# Design review: a minibinder for a bacterial universal stress protein

The target is a bacterial universal stress protein.

Target sequence: MDDVRKILVPVDFSANSCKILALAASLANRFKAELAVVFVVQSFDDYSGFFVPHEPISQFEEEMIRNAEEKMQSFVQECLPAGTPVQTRVLTGDVAASIIEHAAQTGVDLIVIGTHGYRGLERVLFGSVAEKVIKRADCPVISINPYRS

Starting binder sequence: PTLLEREKMHARKIMKEQVEFAEELAEPGETYDINVSVALKDFPGGGVFTLKATVGRPTPEELQ

Here is the predicted structure of the unmutated complex.
Amino acid sequence: MDDVRKILVPVDFSANSCKILALAASLANRFKAELAVVFVVQSFDDYSGFFVPHEPISQFEEEMIRNAEEKMQSFVQECLPAGTPVQTRVLTGDVAASIIEHAAQTGVDLIVIGTHGYRGLERVLFGSVAEKVIKRADCPVISINPYRS
Amino acid sequence: PTLLEREKMHARKIMKEQVEFAEELAEPGETYDINVSVALKDFPGGGVFTLKATVGRPTPEELQ
Repeated sequence: MDDVRKILVPVDFSANSCKILALAASLANRFKAELAVVFVVQSFDDYSGFFVPHEPISQFEEEMIRNAEEKMQSFVQECLPAGTPVQTRVLTGDVAASIIEHAAQTGVDLIVIGTHGYRGLERVLFGSVAEKVIKRADCPVISINPYRS
Repeated sequence: PTLLEREKMHARKIMKEQVEFAEELAEPGETYDINVSVALKDFPGGGVFTLKATVGRPTPEELQ
């Protein structure tokens, strides 16, 4: 509990997530901690309550994952100084649950997450995801809202 | 020191470092609202312990 050795940053590829990631990277360097970045592809299974189709939705999820992995690489290159050590992972499932479960499974000591969204083409993780993560995570959570006055 | 007090001390250390980096990274006119939260799941009453900070860099006009 006294040492931070692994920091997890859930992102939504927005400009605000970029600023949040930069802050987390500085913190990771100070603590000499690993930096991990995740993006959650919300899975189609969350919508299948009244359908039990025997069909290969996994092909669509695989393509969405590959696209997200490509976006992840460009995102970390844009947001972090060259040579910054970072691990990236694309997850699938419920957004908050996936973050919490991944953090527990990989020994994350600190989660850094954004709290505000905006309207339009880019999305920032909204307060409801952050609220669930704060209440359920087994480690401290930093929530950050960058804005201009 | 109690487990609760250790968690609060840990959260304060994290907040201090985060504030310092937010001060370094903020551009003129930018503000960061920062919270460090720790869930108190194992304590009666439950809830969340939260430290809050606001870090901003004024524009040159605001300094006059």

All structures and binding effects described here are predicted by computation, and none has been measured.

## 1. H10L

The starting binder is the first template, the best design so far on which each mutant is built. Its H10, on helix 1, rests against target D2. With leucine there, predicted binding is weaker. L10 meets target V4 instead, and binder I14 loses contact with target P140. A polar residue may better suit the target's acidic N-terminus.

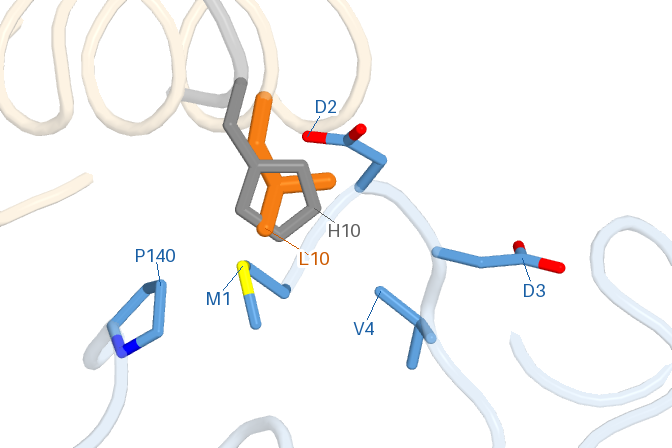
H10L near target M1, D2, D3, V4 and P140, with the old side chain gray, the new one orange and target residues blue. Here and below, any dashes link polar atoms that lie close in one sampled model; some don't hold up in repeat predictions, and the text doesn't count them.

## 2. T31I

Binder T31, on strand 1, pairs its backbone with target Y147 and lies against that residue. Isoleucine leaves predicted binding about the same and is not kept. I31 retains both interactions and also reaches target S149, suggesting that backbone pairing matters more here than added hydrophobic surface.

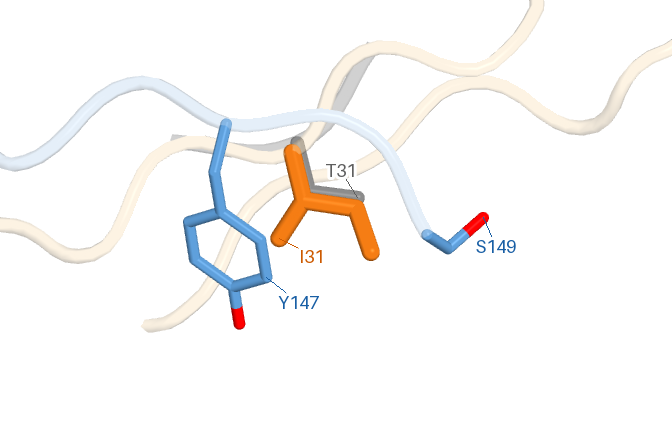
T31I beside target Y147 and S149.

## 3. E7I

Binder E7, early in helix 1, has no lasting contact with the target. Isoleucine makes predicted binding stronger, and E7I joins the template. I7 has no stable partner in this model either, so direct contacts do not explain the gain. Removing a negative charge near the target's acidic N-terminus is one possible cause.

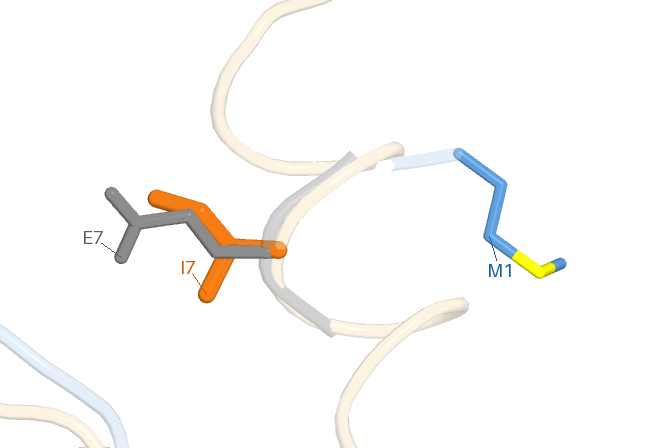
E7I with target M1.

## 4. T54F

On strand 2, binder T54 only grazes target Y147. Phenylalanine is expected to hurt. F54 finds no consistent target contact, and the hydrogen bond from binder D33 to target Y147 disappears. The ring may disturb its neighbours while offering nothing in return.

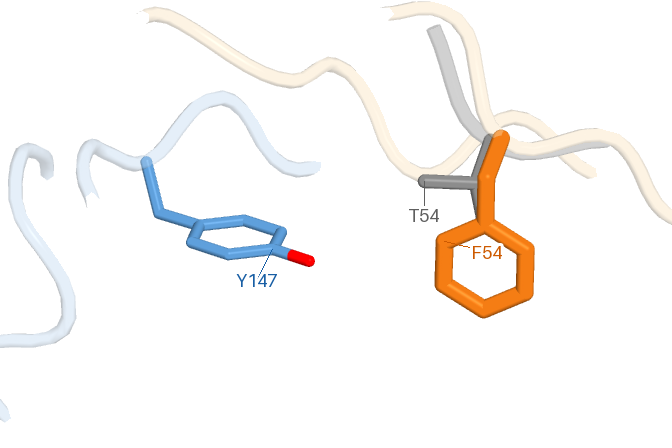
T54F near target Y147.

## 5. S37N

Binder S37, on strand 1, touches target I134 and pairs with the backbone of target V141. Predicted binding is much weaker with asparagine. N37 keeps these contacts and adds a hydrogen bond to the same backbone, but packing is lost between binder I14 and target L110, and between binder K41 and target R136. The larger side chain probably fits only by shifting the surrounding interface.

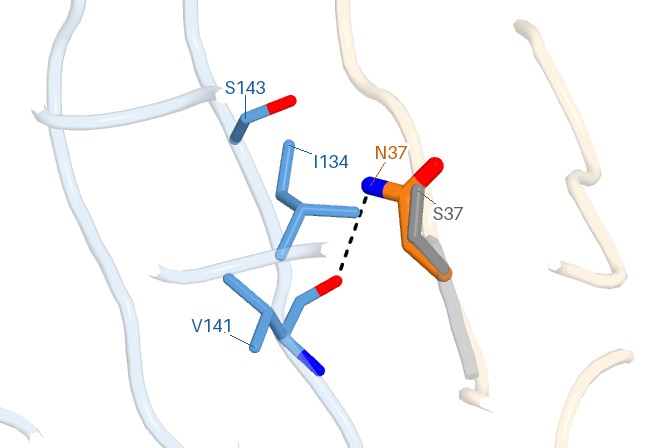
S37N with target I134, V141 and S143.

## 6. A22V

Binder A22, on helix 1, makes marginal contact with target L23. Substituting valine weakens predicted binding. V22 presses on that leucine and binder V48 gains target K135, but binder K41 loses its hydrogen bond to the backbone of target A137. Extra bulk may nudge the helix, and valine also favors helices less than alanine does.

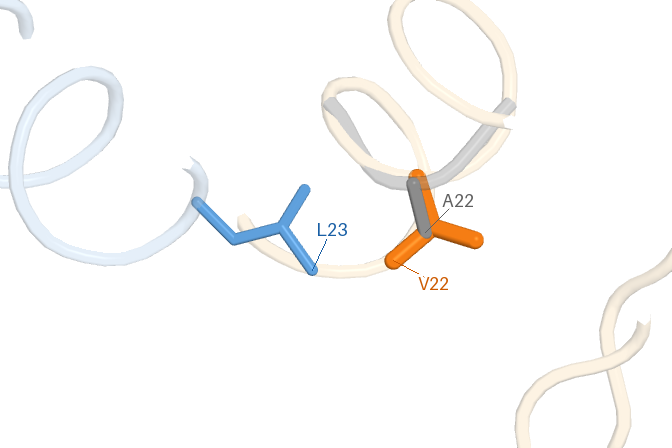
A22V beside target L23.

## 7. L25K

Further along helix 1, binder L25 lies against target L23. Lysine is expected to hurt badly. The mutant cannot be placed reliably on the target, so its contacts are unknown. A likely cause is the introduction of a charge into a hydrophobic contact.

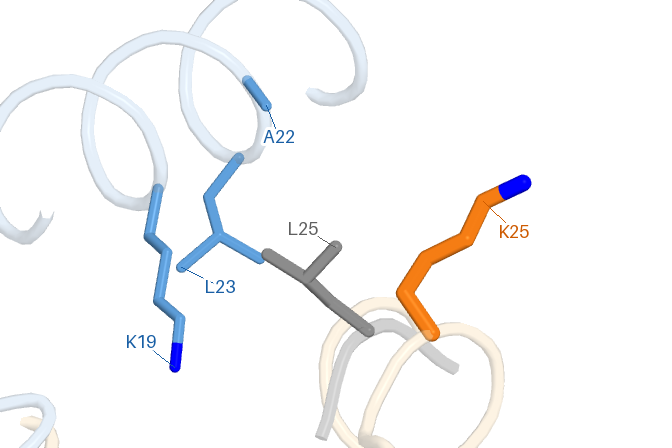
L25K with target K19, A22 and L23.

## 8. A22W

This substitution replaces binder A22, which just brushes target L23, with tryptophan. Predicted binding is far weaker. W22 reaches target L23 and I144, but binder I14 loses its packing with target L110, as do binder E17 and F21 with target R30. Together with A22V, this suggests that bulk here wedges helix 1 away from its other partners.

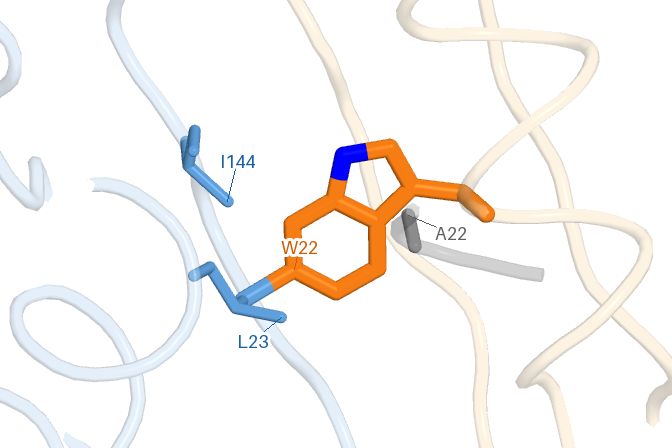
A22W with target L23 and I144.

## 9. K41W

Binder K41, in a loop, forms a salt bridge with target D138, hydrogen-bonds to the backbone of target R136 and A137, and leans on R136. Tryptophan greatly weakens predicted binding. W41 instead touches target K135 and bonds to the backbone of target I134. Binder E17 stops packing against target R30, and binder D33 loses its hydrogen bond to target Y147. These distant losses suggest that accommodating the large ring disturbs the wider interface.

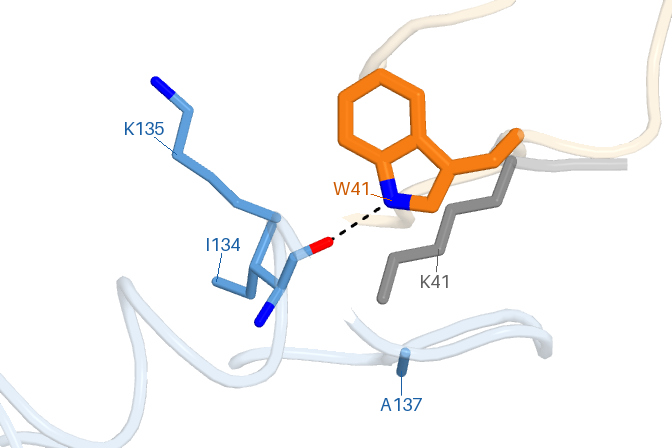
K41W with target I134, K135 and A137, the old binder overlaid on the new pose.

## 10. F21Y

Binder F21, on helix 1, sits against S26, L27 and R30 of a target helix. With tyrosine, predicted binding is much weaker. The binder adopts a different pose, in which Y21 contacts target K19. The added hydroxyl may be hard to accommodate in the original, partly hydrophobic site.

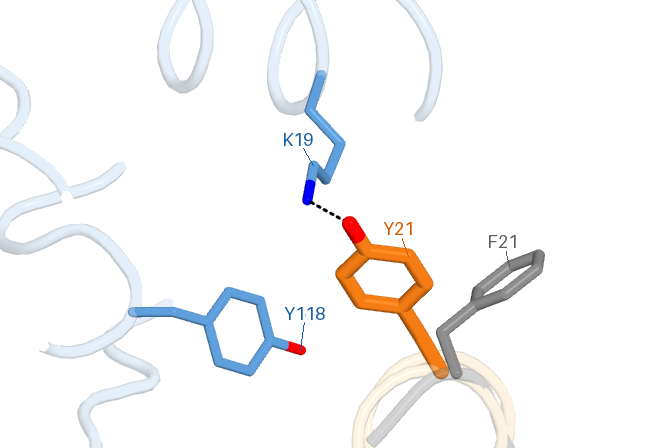
F21Y with target K19 and Y118, the old binder overlaid on the new pose.

## 11. Q18R

Binder Q18, on helix 1, contacts target L27 and I142. Arginine is expected to hurt severely. No trustworthy pose emerges, so the reason is uncertain, but a long, charged side chain is probably a poor match for these hydrophobic residues.

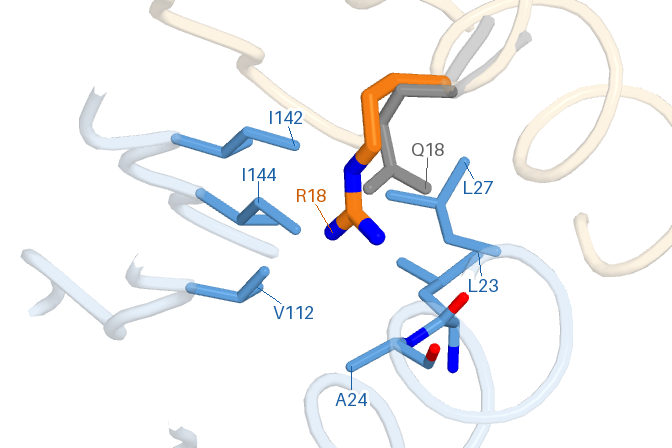
Q18R overlaid on the template's pose, among target L23, A24, L27, V112, I142 and I144.

## 12. V48I

On strand 2, binder V48 touches target I134. Predicted binding is essentially unchanged with isoleucine, so the template keeps valine. I48 additionally reaches target K135, and binder L25 picks up target A22. There seems to be room for the extra carbon but little reward for it.

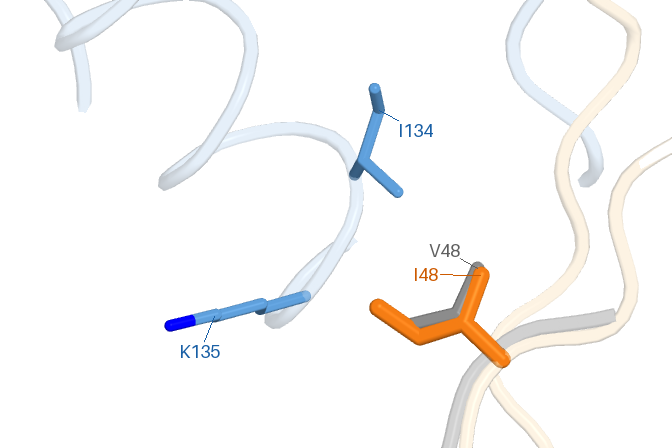
V48I beside target I134 and K135.

## 13. I34F

Binder I34, on strand 1, lightly touches target I142 and S143. Phenylalanine makes predicted binding far weaker. F34 engages target L23 and I144, while binder F21 loses target L27 and binder K41 loses its hydrogen bond to target A137. As with A22W, a large ring at this patch appears to displace existing contacts.

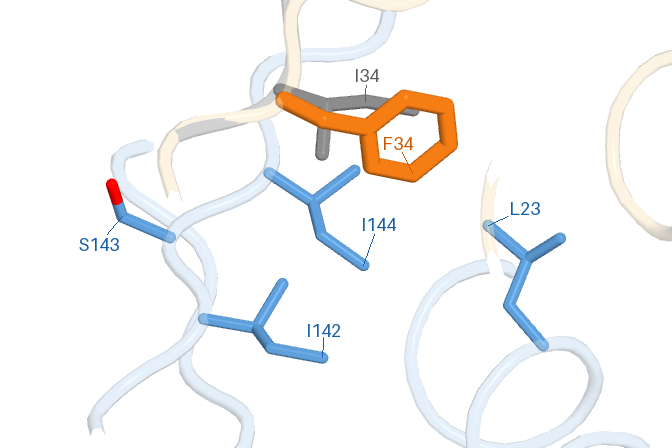
I34F with target L23, I142, S143 and I144.

## 14. N35I

Binder N35, on strand 1, hydrogen-bonds to target S143 through both backbone and side chain. Isoleucine is expected to be roughly neutral and is not carried forward. I35 keeps only the backbone pairing, which suggests that the side-chain bond is dispensable.

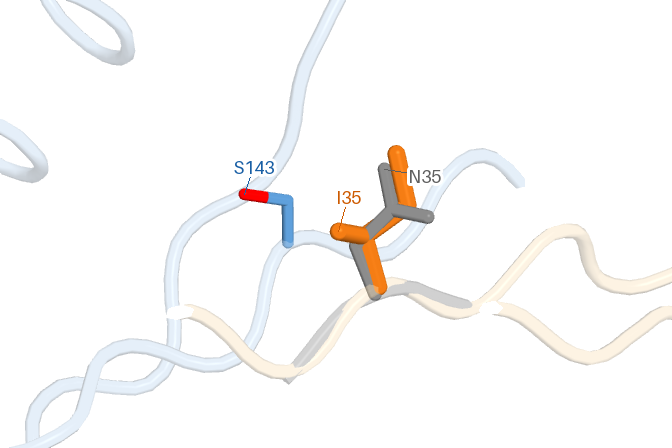
N35I beside target S143.

## 15. F21V

Here valine replaces binder F21, whose ring rests on target S26, L27 and R30. Predicted binding is stronger, and F21V joins E7I in the template. V21 keeps those partners and adds target L23. Binder E24 also gains a salt bridge with target R30, and binder Y32 reaches target K19. A compact hydrophobic side chain may let the helices settle closer, which would also fit the poor result with tyrosine.

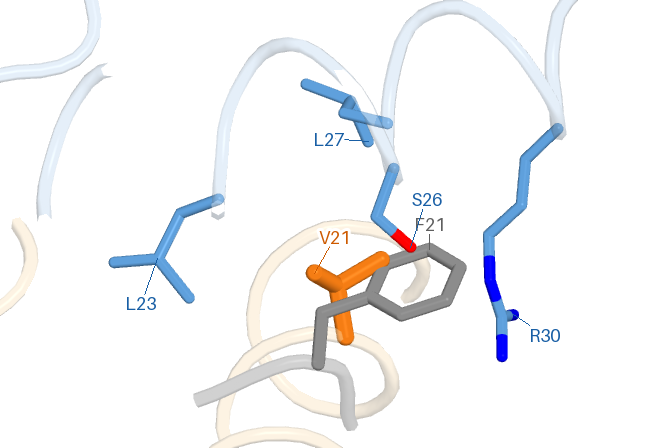
F21V with target L23, S26, L27 and R30.

## 16. E17Y

Binder E17, on helix 1, lies against target R30 and F31 and forms a salt bridge with the arginine. Tyrosine makes little difference to predicted binding, and glutamate stays. Y17 retains only target F31, while binder H10 gains target D3. Aromatic packing may offset the lost salt bridge, or the nearby binder E20 and E24 may supply enough negative charge.

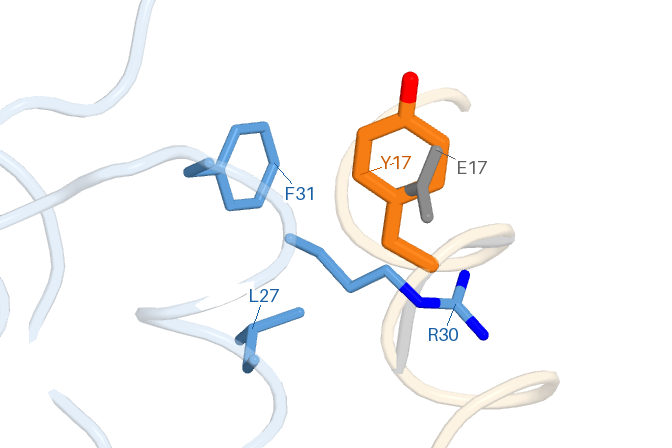
E17Y with target L27, R30 and F31.

## 17. K41F

In the current template, binder K41 touches target R136, bonds to its backbone and pairs with the charge of target D138. With phenylalanine, predicted binding holds about level, and the substitution is not adopted. F41 rests on target K135, and binder E17 loses its packing with target R30. The lysine's polar contacts thus appear replaceable. The penalty for K41W may reflect its larger ring, although that mutant has a different template.

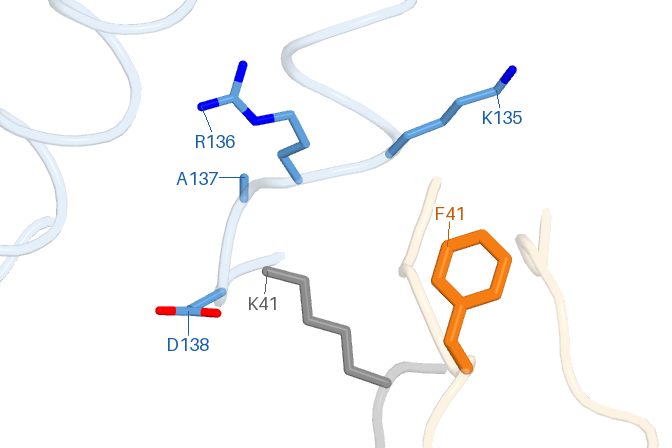
K41F with target K135, R136, A137 and D138.

## The resulting design

The best design carries E7I and F21V. Its predicted binding is much stronger than that of the starting binder, and its interface is modelled with confidence. In this model, binder I7 and H10 both contact target M1.

Final binder sequence: PTLLERIKMHARKIMKEQVEVAEELAEPGETYDINVSVALKDFPGGGVFTLKATVGRPTPEELQ

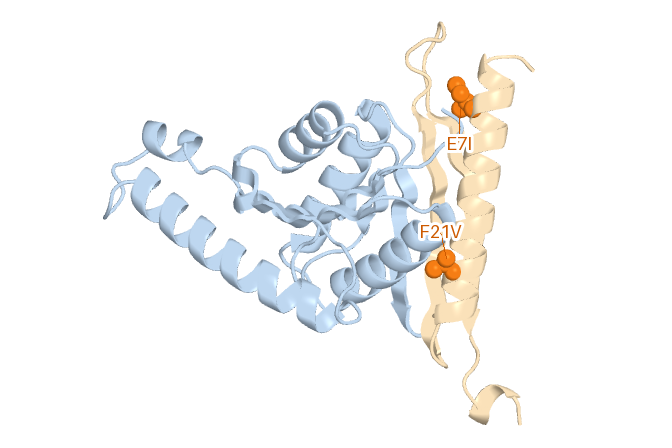
The final complex, with the target pale blue, the binder pale orange and side chains that differ from the start as orange spheres.

## What this target wants

The predictions favor a binder that pairs a strand with the target and lays a helix alongside it. Binder T31, D33, N35 and S37 make backbone hydrogen bonds with target Y147, N145, S143 and V141, respectively. Positions 31 and 35 tolerate isoleucine, whereas position 37 strongly prefers the small serine to asparagine.

On the binder's helix, I14, V21 and L25 cover hydrophobic target surface, with compact valine favored over either ring at 21. The models also prefer isoleucine at 7, histidine at 10, glutamine at 18 and alanine at 22. Binder E17, E20 and E24 surround target R30, though the salt bridge from E17, like that from binder K41 to target D138, appears replaceable.

The predictions argue against positive charge at binder positions 18 and 25, added bulk at 22, 34 and 54, and tryptophan at 41. Larger side chains often gain a local contact at the expense of others, so a substitution is best judged by the fit of the whole interface.